The target was a nucleotidyltransferase domain protein from the Terrabacteria group, and the sequence used here may be just one domain of it. The binding site spanned a helical face and a neighbouring strand, mixing exposed aromatic rings with acidic side chains.

Target sequence: MKGGVFMVYSISDLKNLIIPIIKKYKAENAILFGSHARNQATSDSDIDLIVIGGNTFDPTDIFAIAEDLYEQSGKKVDVYEINEINENTPLYFSIMKEGIRLE

The binder was a nanobody (VHH), which began as: EVQLVESGGRLVRTGGSLRLSCAASGSTFSSYDYGWFRQAPGKEREVVALIRRNLGLTWHADFVKGRFTISRDNAKNTVYLQMNSLKPEDTAVYYCAANPPGRSQFYWGQGTQVTVSS

Residues are numbered sequentially along each chain, not by an antibody scheme. Nothing was measured in the lab, so every structure and binding outcome here is a model's prediction.

At the start, the binder's Asp33, Leu50, Arg52, Asn99 and Phe106 gathered around target Phe63, while its framework residues Phe37 and Val47 rested on target Thr60. A script made each variant from the current lead, the best design up to that point.

The first variant carried Gly102Tyr in the CDR3 loop, where the glycine only grazed target Glu67. As I read the prediction, this was a gain for binding, and it became the current lead. The tyrosine lay against target Tyr70, Lys76 and Val77 and hydrogen-bonded to Asp78, while binder Arg103 also reached Tyr70. The side chain probably made use of surface that glycine had left uncovered.

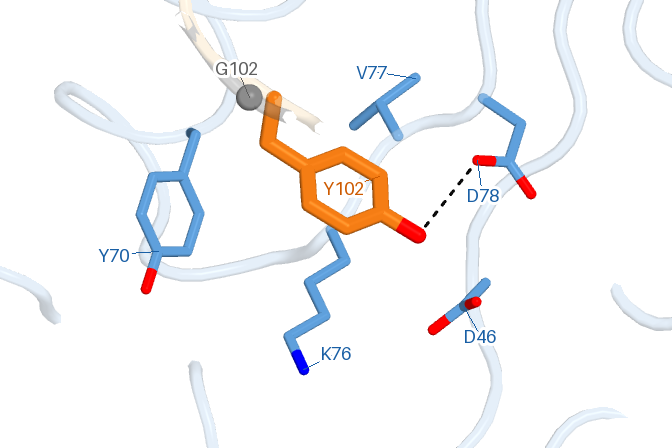
Gly102Tyr, with the old residue in gray, the new one in orange, and target Asp46, Tyr70, Lys76, Val77 and Asp78 in blue. Here and below, any dashes link polar atoms that lie close in one sampled model; only those that persist from model to model count as bonds in the text.

Next door, Arg103Tyr replaced the arginine leaning on target Tyr70. Predicted binding remained comparable, so the lead stayed. The tyrosine only brushed target Phe63 and Glu67, suggesting that the arginine's contact had been worth little.

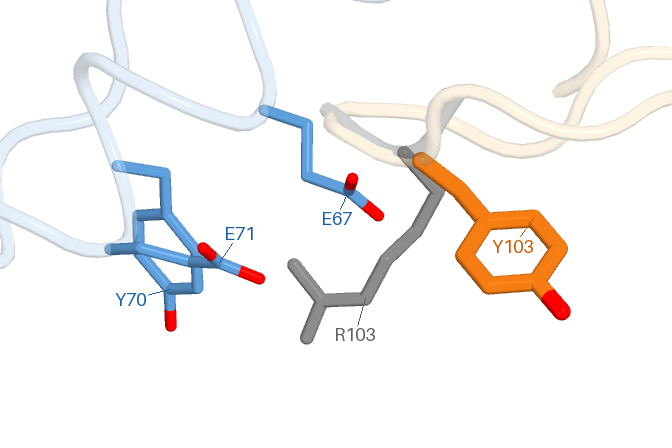
Arg103Tyr beside target Glu67, Tyr70 and Glu71.

In CDR2, Arg53Asn changed an arginine that formed a salt bridge with target Asp78. Computed affinity declined from the current lead, and the arginine was kept. Asparagine found no steady partner, and binder Leu55 and Tyr102 lost touch with target Leu91 and Tyr70, respectively. A short, neutral amide presumably lacked the reach and charge to pair with the aspartate.

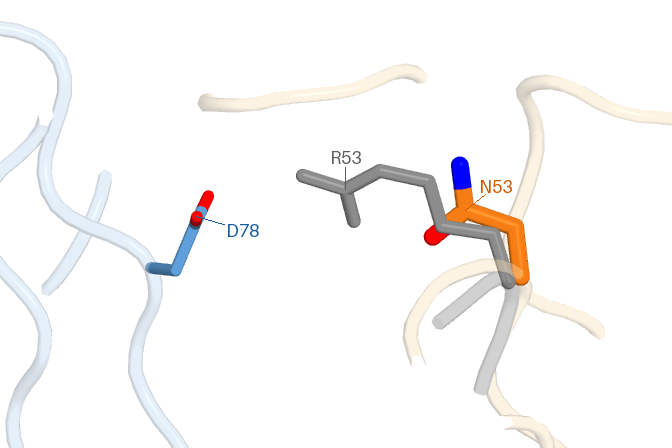
Arg53Asn beside target Asp78.

Leu57Val shortened a CDR2 residue that touched target Tyr80, Glu84, Ile85 and Leu91. I would call it a non-event for modelled binding, and it was not adopted. Valine kept only Tyr80 and Glu84, and binder Leu55 lost its contacts, but the backbone of binder Gly56 gained a hydrogen bond to target Asn86. These changes may have cancelled out.

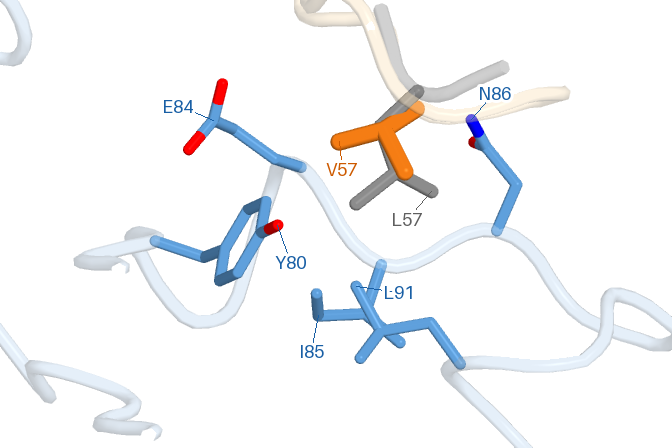
Leu57Val among target Tyr80, Glu84, Ile85, Asn86 and Leu91.

Phe106Ile exchanged the CDR3 ring resting on target Phe63 for a branched aliphatic side chain. Predicted binding deteriorated sharply, and phenylalanine stayed. The binder could no longer be placed with confidence, leaving no contacts to interpret, but hydrophobicity alone seemed insufficient here.

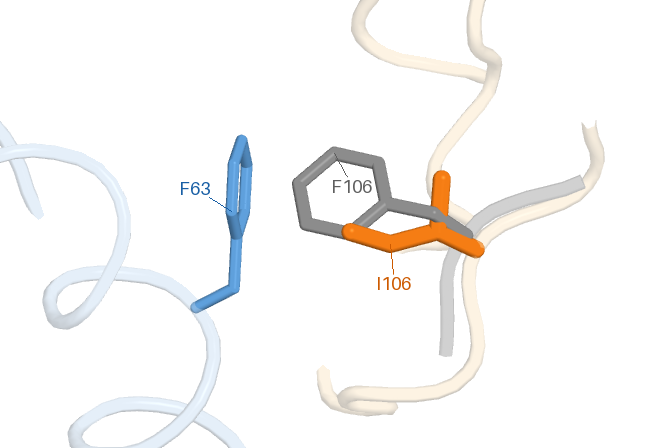
Phe106Ile beside target Phe63.

Leu55Val and Asn99Val came together: the CDR2 leucine had touched target Tyr80 and Leu91, and the CDR3 asparagine target Phe63. Expected affinity hardly departed from the current lead, and neither was carried forward. Val55 made no stable contact, while Val99 stayed on Phe63. Binder Ser104 joined that ring as Arg52 left it, and binder Leu57 lost target Glu84 and Ile85. The substitutions could have been individually neutral or have offset each other.

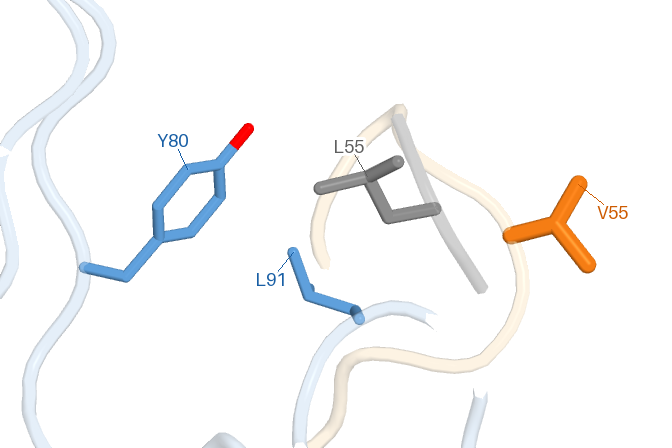
Leu55Val beside target Tyr80 and Leu91.

Asn99Gly removed the asparagine side chain that sat against target Phe63. The prediction amounted to a large loss for binding, and the variant was dropped. No reliable binding pose emerged. Glycine may have left a gap beside the ring or made CDR3 too flexible.

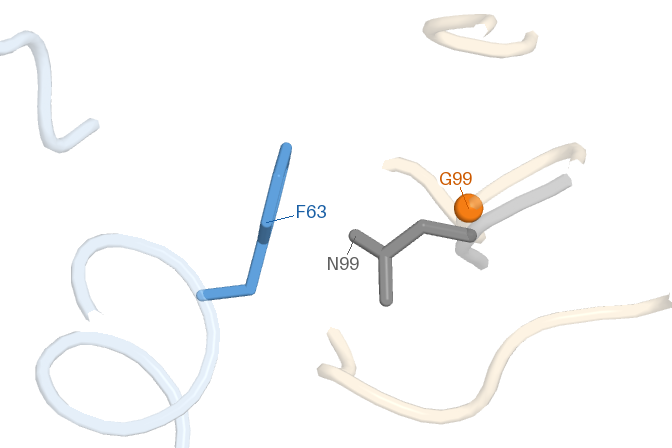
Asn99Gly beside target Phe63.

Phe106Met put a flexible, sulfur-containing chain where the binder's ring met target Phe63. Modelled binding fell steeply, so the lead stood. Methionine held no steady contact, and although binder Ser104 gained Phe63, binder Arg52 lost it and Leu57 lost target Glu84. Together with the isoleucine result, this pointed to a need for a flat aromatic face.

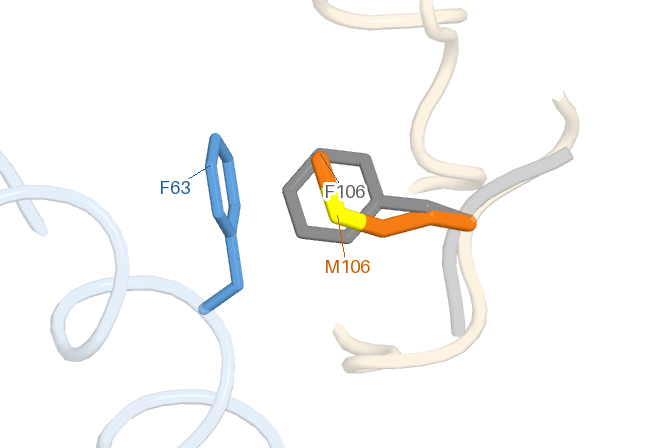
Phe106Met beside target Phe63.

Arg103Ile swapped the CDR3 arginine on target Tyr70 for a hydrophobic residue. Predicted affinity was about level with the current lead, which was retained. Isoleucine merely skimmed target Phe63 and Glu67. Among other shifts, binder Tyr102 left target Tyr70 and gained a hydrogen bond to Asp46. Again, the arginine appeared dispensable.

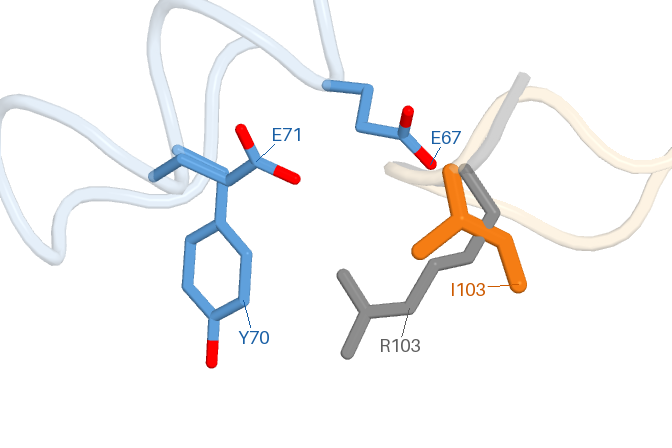
Arg103Ile beside target Glu67, Tyr70 and Glu71.

Arg52Tyr was paired with Arg103Asn. In CDR2, Arg52 had lain against target Phe63, Tyr80 and Glu84, formed a salt bridge with Glu84 and hydrogen-bonded to the Val79 backbone; binder Arg103 had touched target Tyr70. I read the computed result as a heavy loss for binding, and both were discarded. The model found no convincing pose. Losing Arg52's network seemed the likelier cause, given the tolerance at 103, but neither substitution was tested alone.

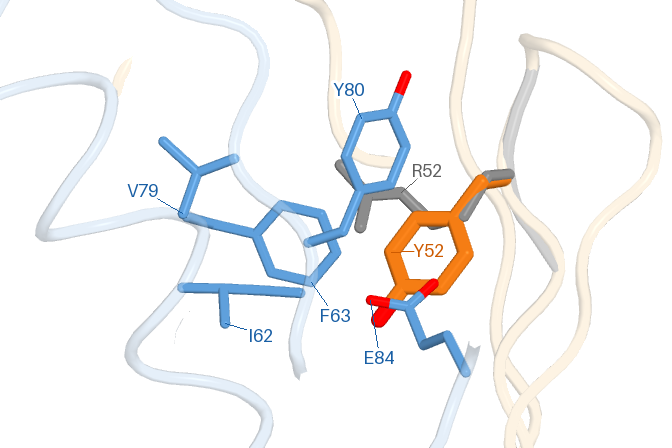
Arg52Tyr laid onto the earlier design's pose, with target Ile62, Phe63, Val79, Tyr80 and Glu84.

Arg52Ile and Phe106Arg changed that same CDR2 arginine and the CDR3 ring, both neighbours of target Phe63. Predicted binding worsened greatly, and the lead was unchanged. The complex could not be modelled confidently. Isoleucine cannot form a salt bridge and arginine has no aromatic ring, so either or both could have been responsible.

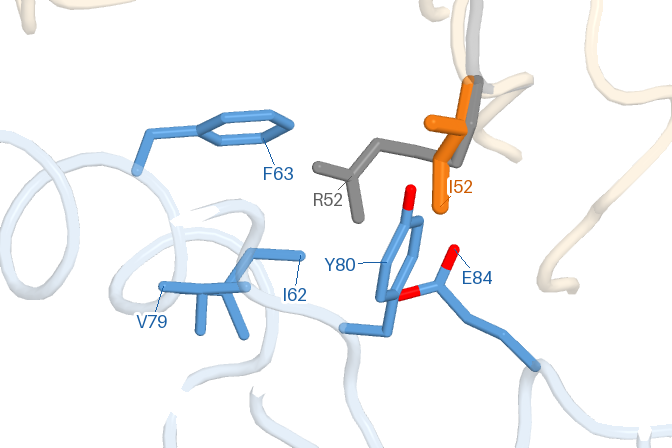
Arg52Ile laid onto the earlier design's pose, with target Ile62, Phe63, Val79, Tyr80 and Glu84.

Asn99Met replaced the amide against target Phe63 with a longer, nonpolar chain. Computed affinity stayed close to the current lead, so asparagine remained. Methionine kept the Phe63 contact, though binder Leu55 and Leu57 lost target Leu91, and Tyr102 lost its bond to target Asp78. Having a side chain at 99 apparently mattered more than its polarity.

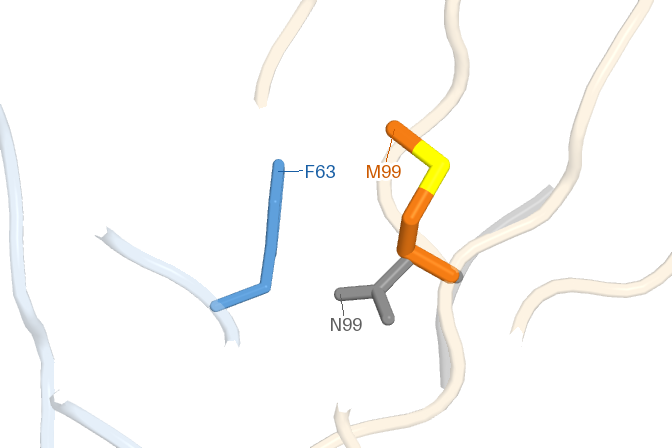
Asn99Met beside target Phe63.

Phe106Trp enlarged the binder's ring on target Phe63. To my eye, this made little difference to predicted binding, and it was not kept. Tryptophan still met Phe63, consistent with an aromatic requirement. Binder Tyr102 moved its hydrogen bond from target Asp78 to Asp46, and binder Ser104 gained target Phe63 but lost a bond to Glu67.

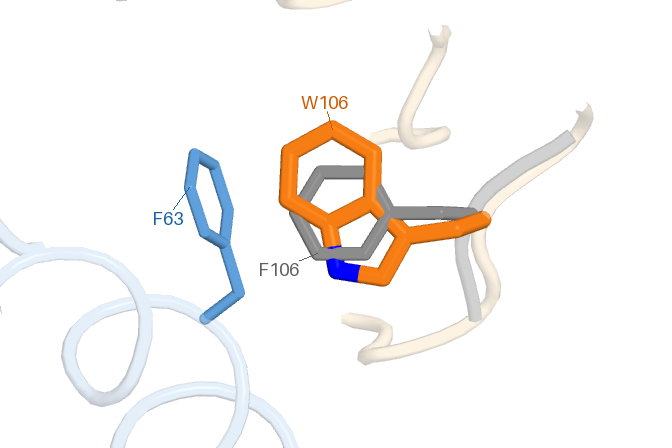
Phe106Trp beside target Phe63.

Asn99Val and Tyr102Asn were combined in CDR3. Asn99 had touched target Phe63, while Tyr102 had contacted target Tyr70, Lys76, Val77 and Asp78. Modelled binding improved, and the pair entered the current lead. Val99 held Phe63, and Asn102 kept Tyr70 while hydrogen-bonding to the Val77 backbone. Binder Asn54 gained a hydrogen bond to target Asp78, Arg103 a salt bridge to target Glu71, and Ser104 contact with target Phe63. The loops may have settled more snugly, but neither substitution could be credited alone.

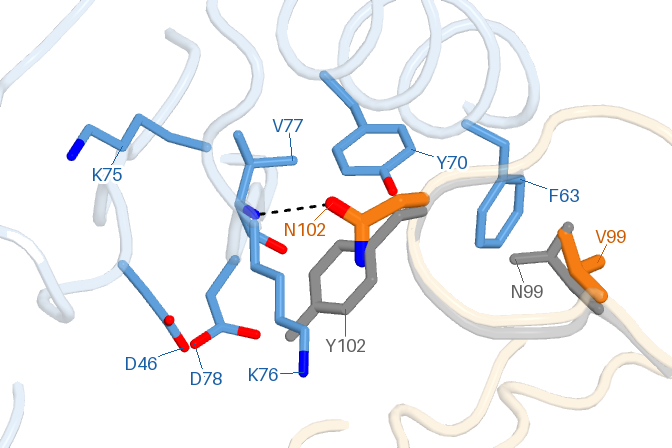
Tyr102Asn and Asn99Val with target Asp46, Phe63, Tyr70, Lys75, Lys76, Val77 and Asp78.

Leu55Phe placed a ring where the CDR2 leucine touched target Tyr80 and Leu91. Expected affinity roughly matched the current lead, and leucine stayed. Phenylalanine reached the same partners, while binder Asn54 lost its bond to target Asp78. The added bulk seemed to buy nothing.

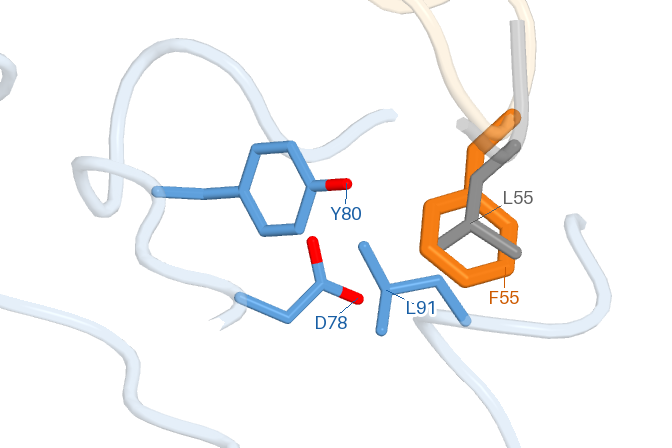
Leu55Phe beside target Asp78, Tyr80 and Leu91.

Leu57Ala reduced the CDR2 side chain spanning target Tyr80, Glu84, Ile85 and Leu91 to a methyl group. The prediction read as a gain for binding, making this the current lead. Alanine kept Tyr80 and Glu84, binder Thr58 formed a backbone-to-backbone hydrogen bond with Glu84, and binder Leu50 reached target Pro59. Alanine probably let the main chain approach more closely than leucine or valine had.

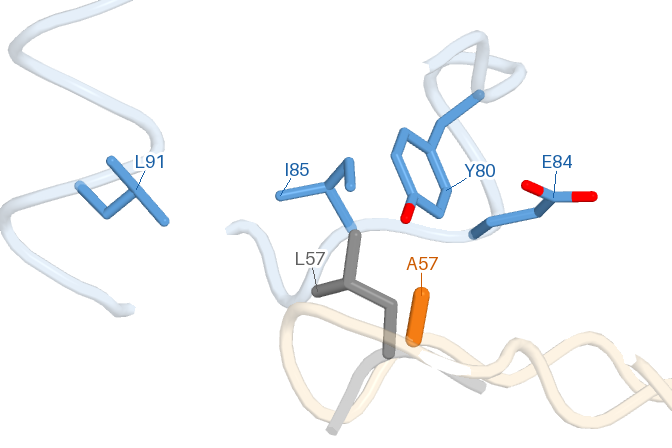
Leu57Ala among target Tyr80, Glu84, Ile85 and Leu91.

Ala57Tyr introduced a large ring where that methyl met target Tyr80 and Glu84. Predicted binding deteriorated, so alanine was retained. Tyrosine touched target Tyr80, Ile85 and Leu91, but the binder's Thr58 backbone bond disappeared, along with Arg52's contact with target Phe63 and Leu55's with target Tyr80. Bulk here likely propped CDR2 away from the surface.

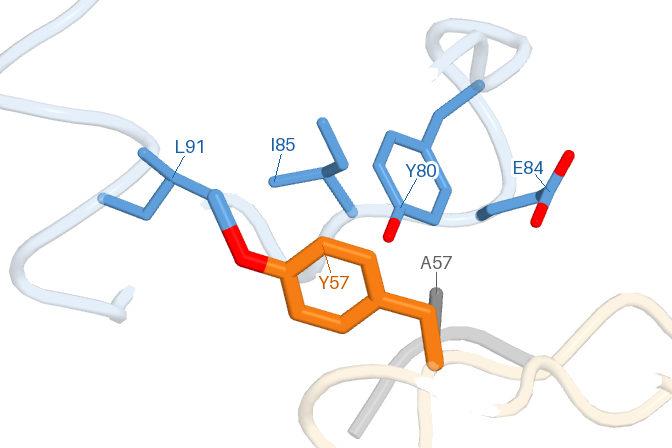
Ala57Tyr among target Tyr80, Glu84, Ile85 and Leu91.

The best design overall carried Leu57Ala, Asn99Val and Gly102Asn, the last reached by way of tyrosine. It was predicted to bind far better than the starting nanobody, with a confidently modelled interface.

Final sequence: EVQLVESGGRLVRTGGSLRLSCAASGSTFSSYDYGWFRQAPGKEREVVALIRRNLGATWHADFVKGRFTISRDNAKNTVYLQMNSLKPEDTAVYYCAAVPPNRSQFYWGQGTQVTVSS

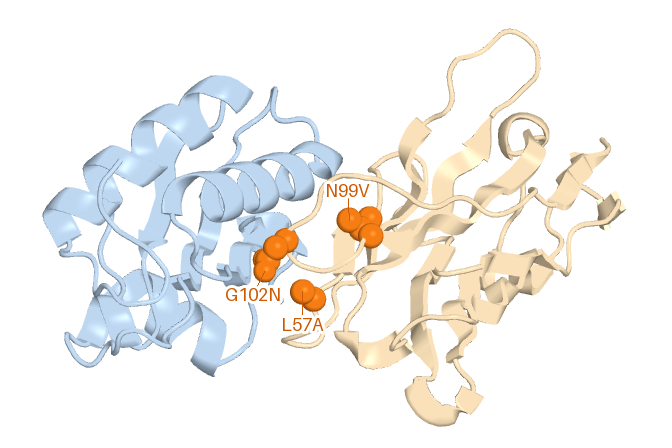
The final complex, with the target in pale blue, the binder in pale orange and the side chains that differ from the start as orange spheres.

The predictions favor a binder that surrounds target Phe63, with an aromatic ring at binder position 106 and a side chain such as valine at 99. They favor keeping binder Arg53 opposite target Asp78 and, on less direct evidence, Arg52 opposite target Glu84. Binder position 102 does best reaching target Tyr70 and the strand at Val77, as asparagine did alongside Val99, and position 57 does best with a small residue that leaves room for backbone pairing. Binder positions 55 and 103 look more forgiving. The choices to avoid are non-aromatic residues at 106, glycine at 99, a bulky ring at 57 and the loss of either CDR2 arginine.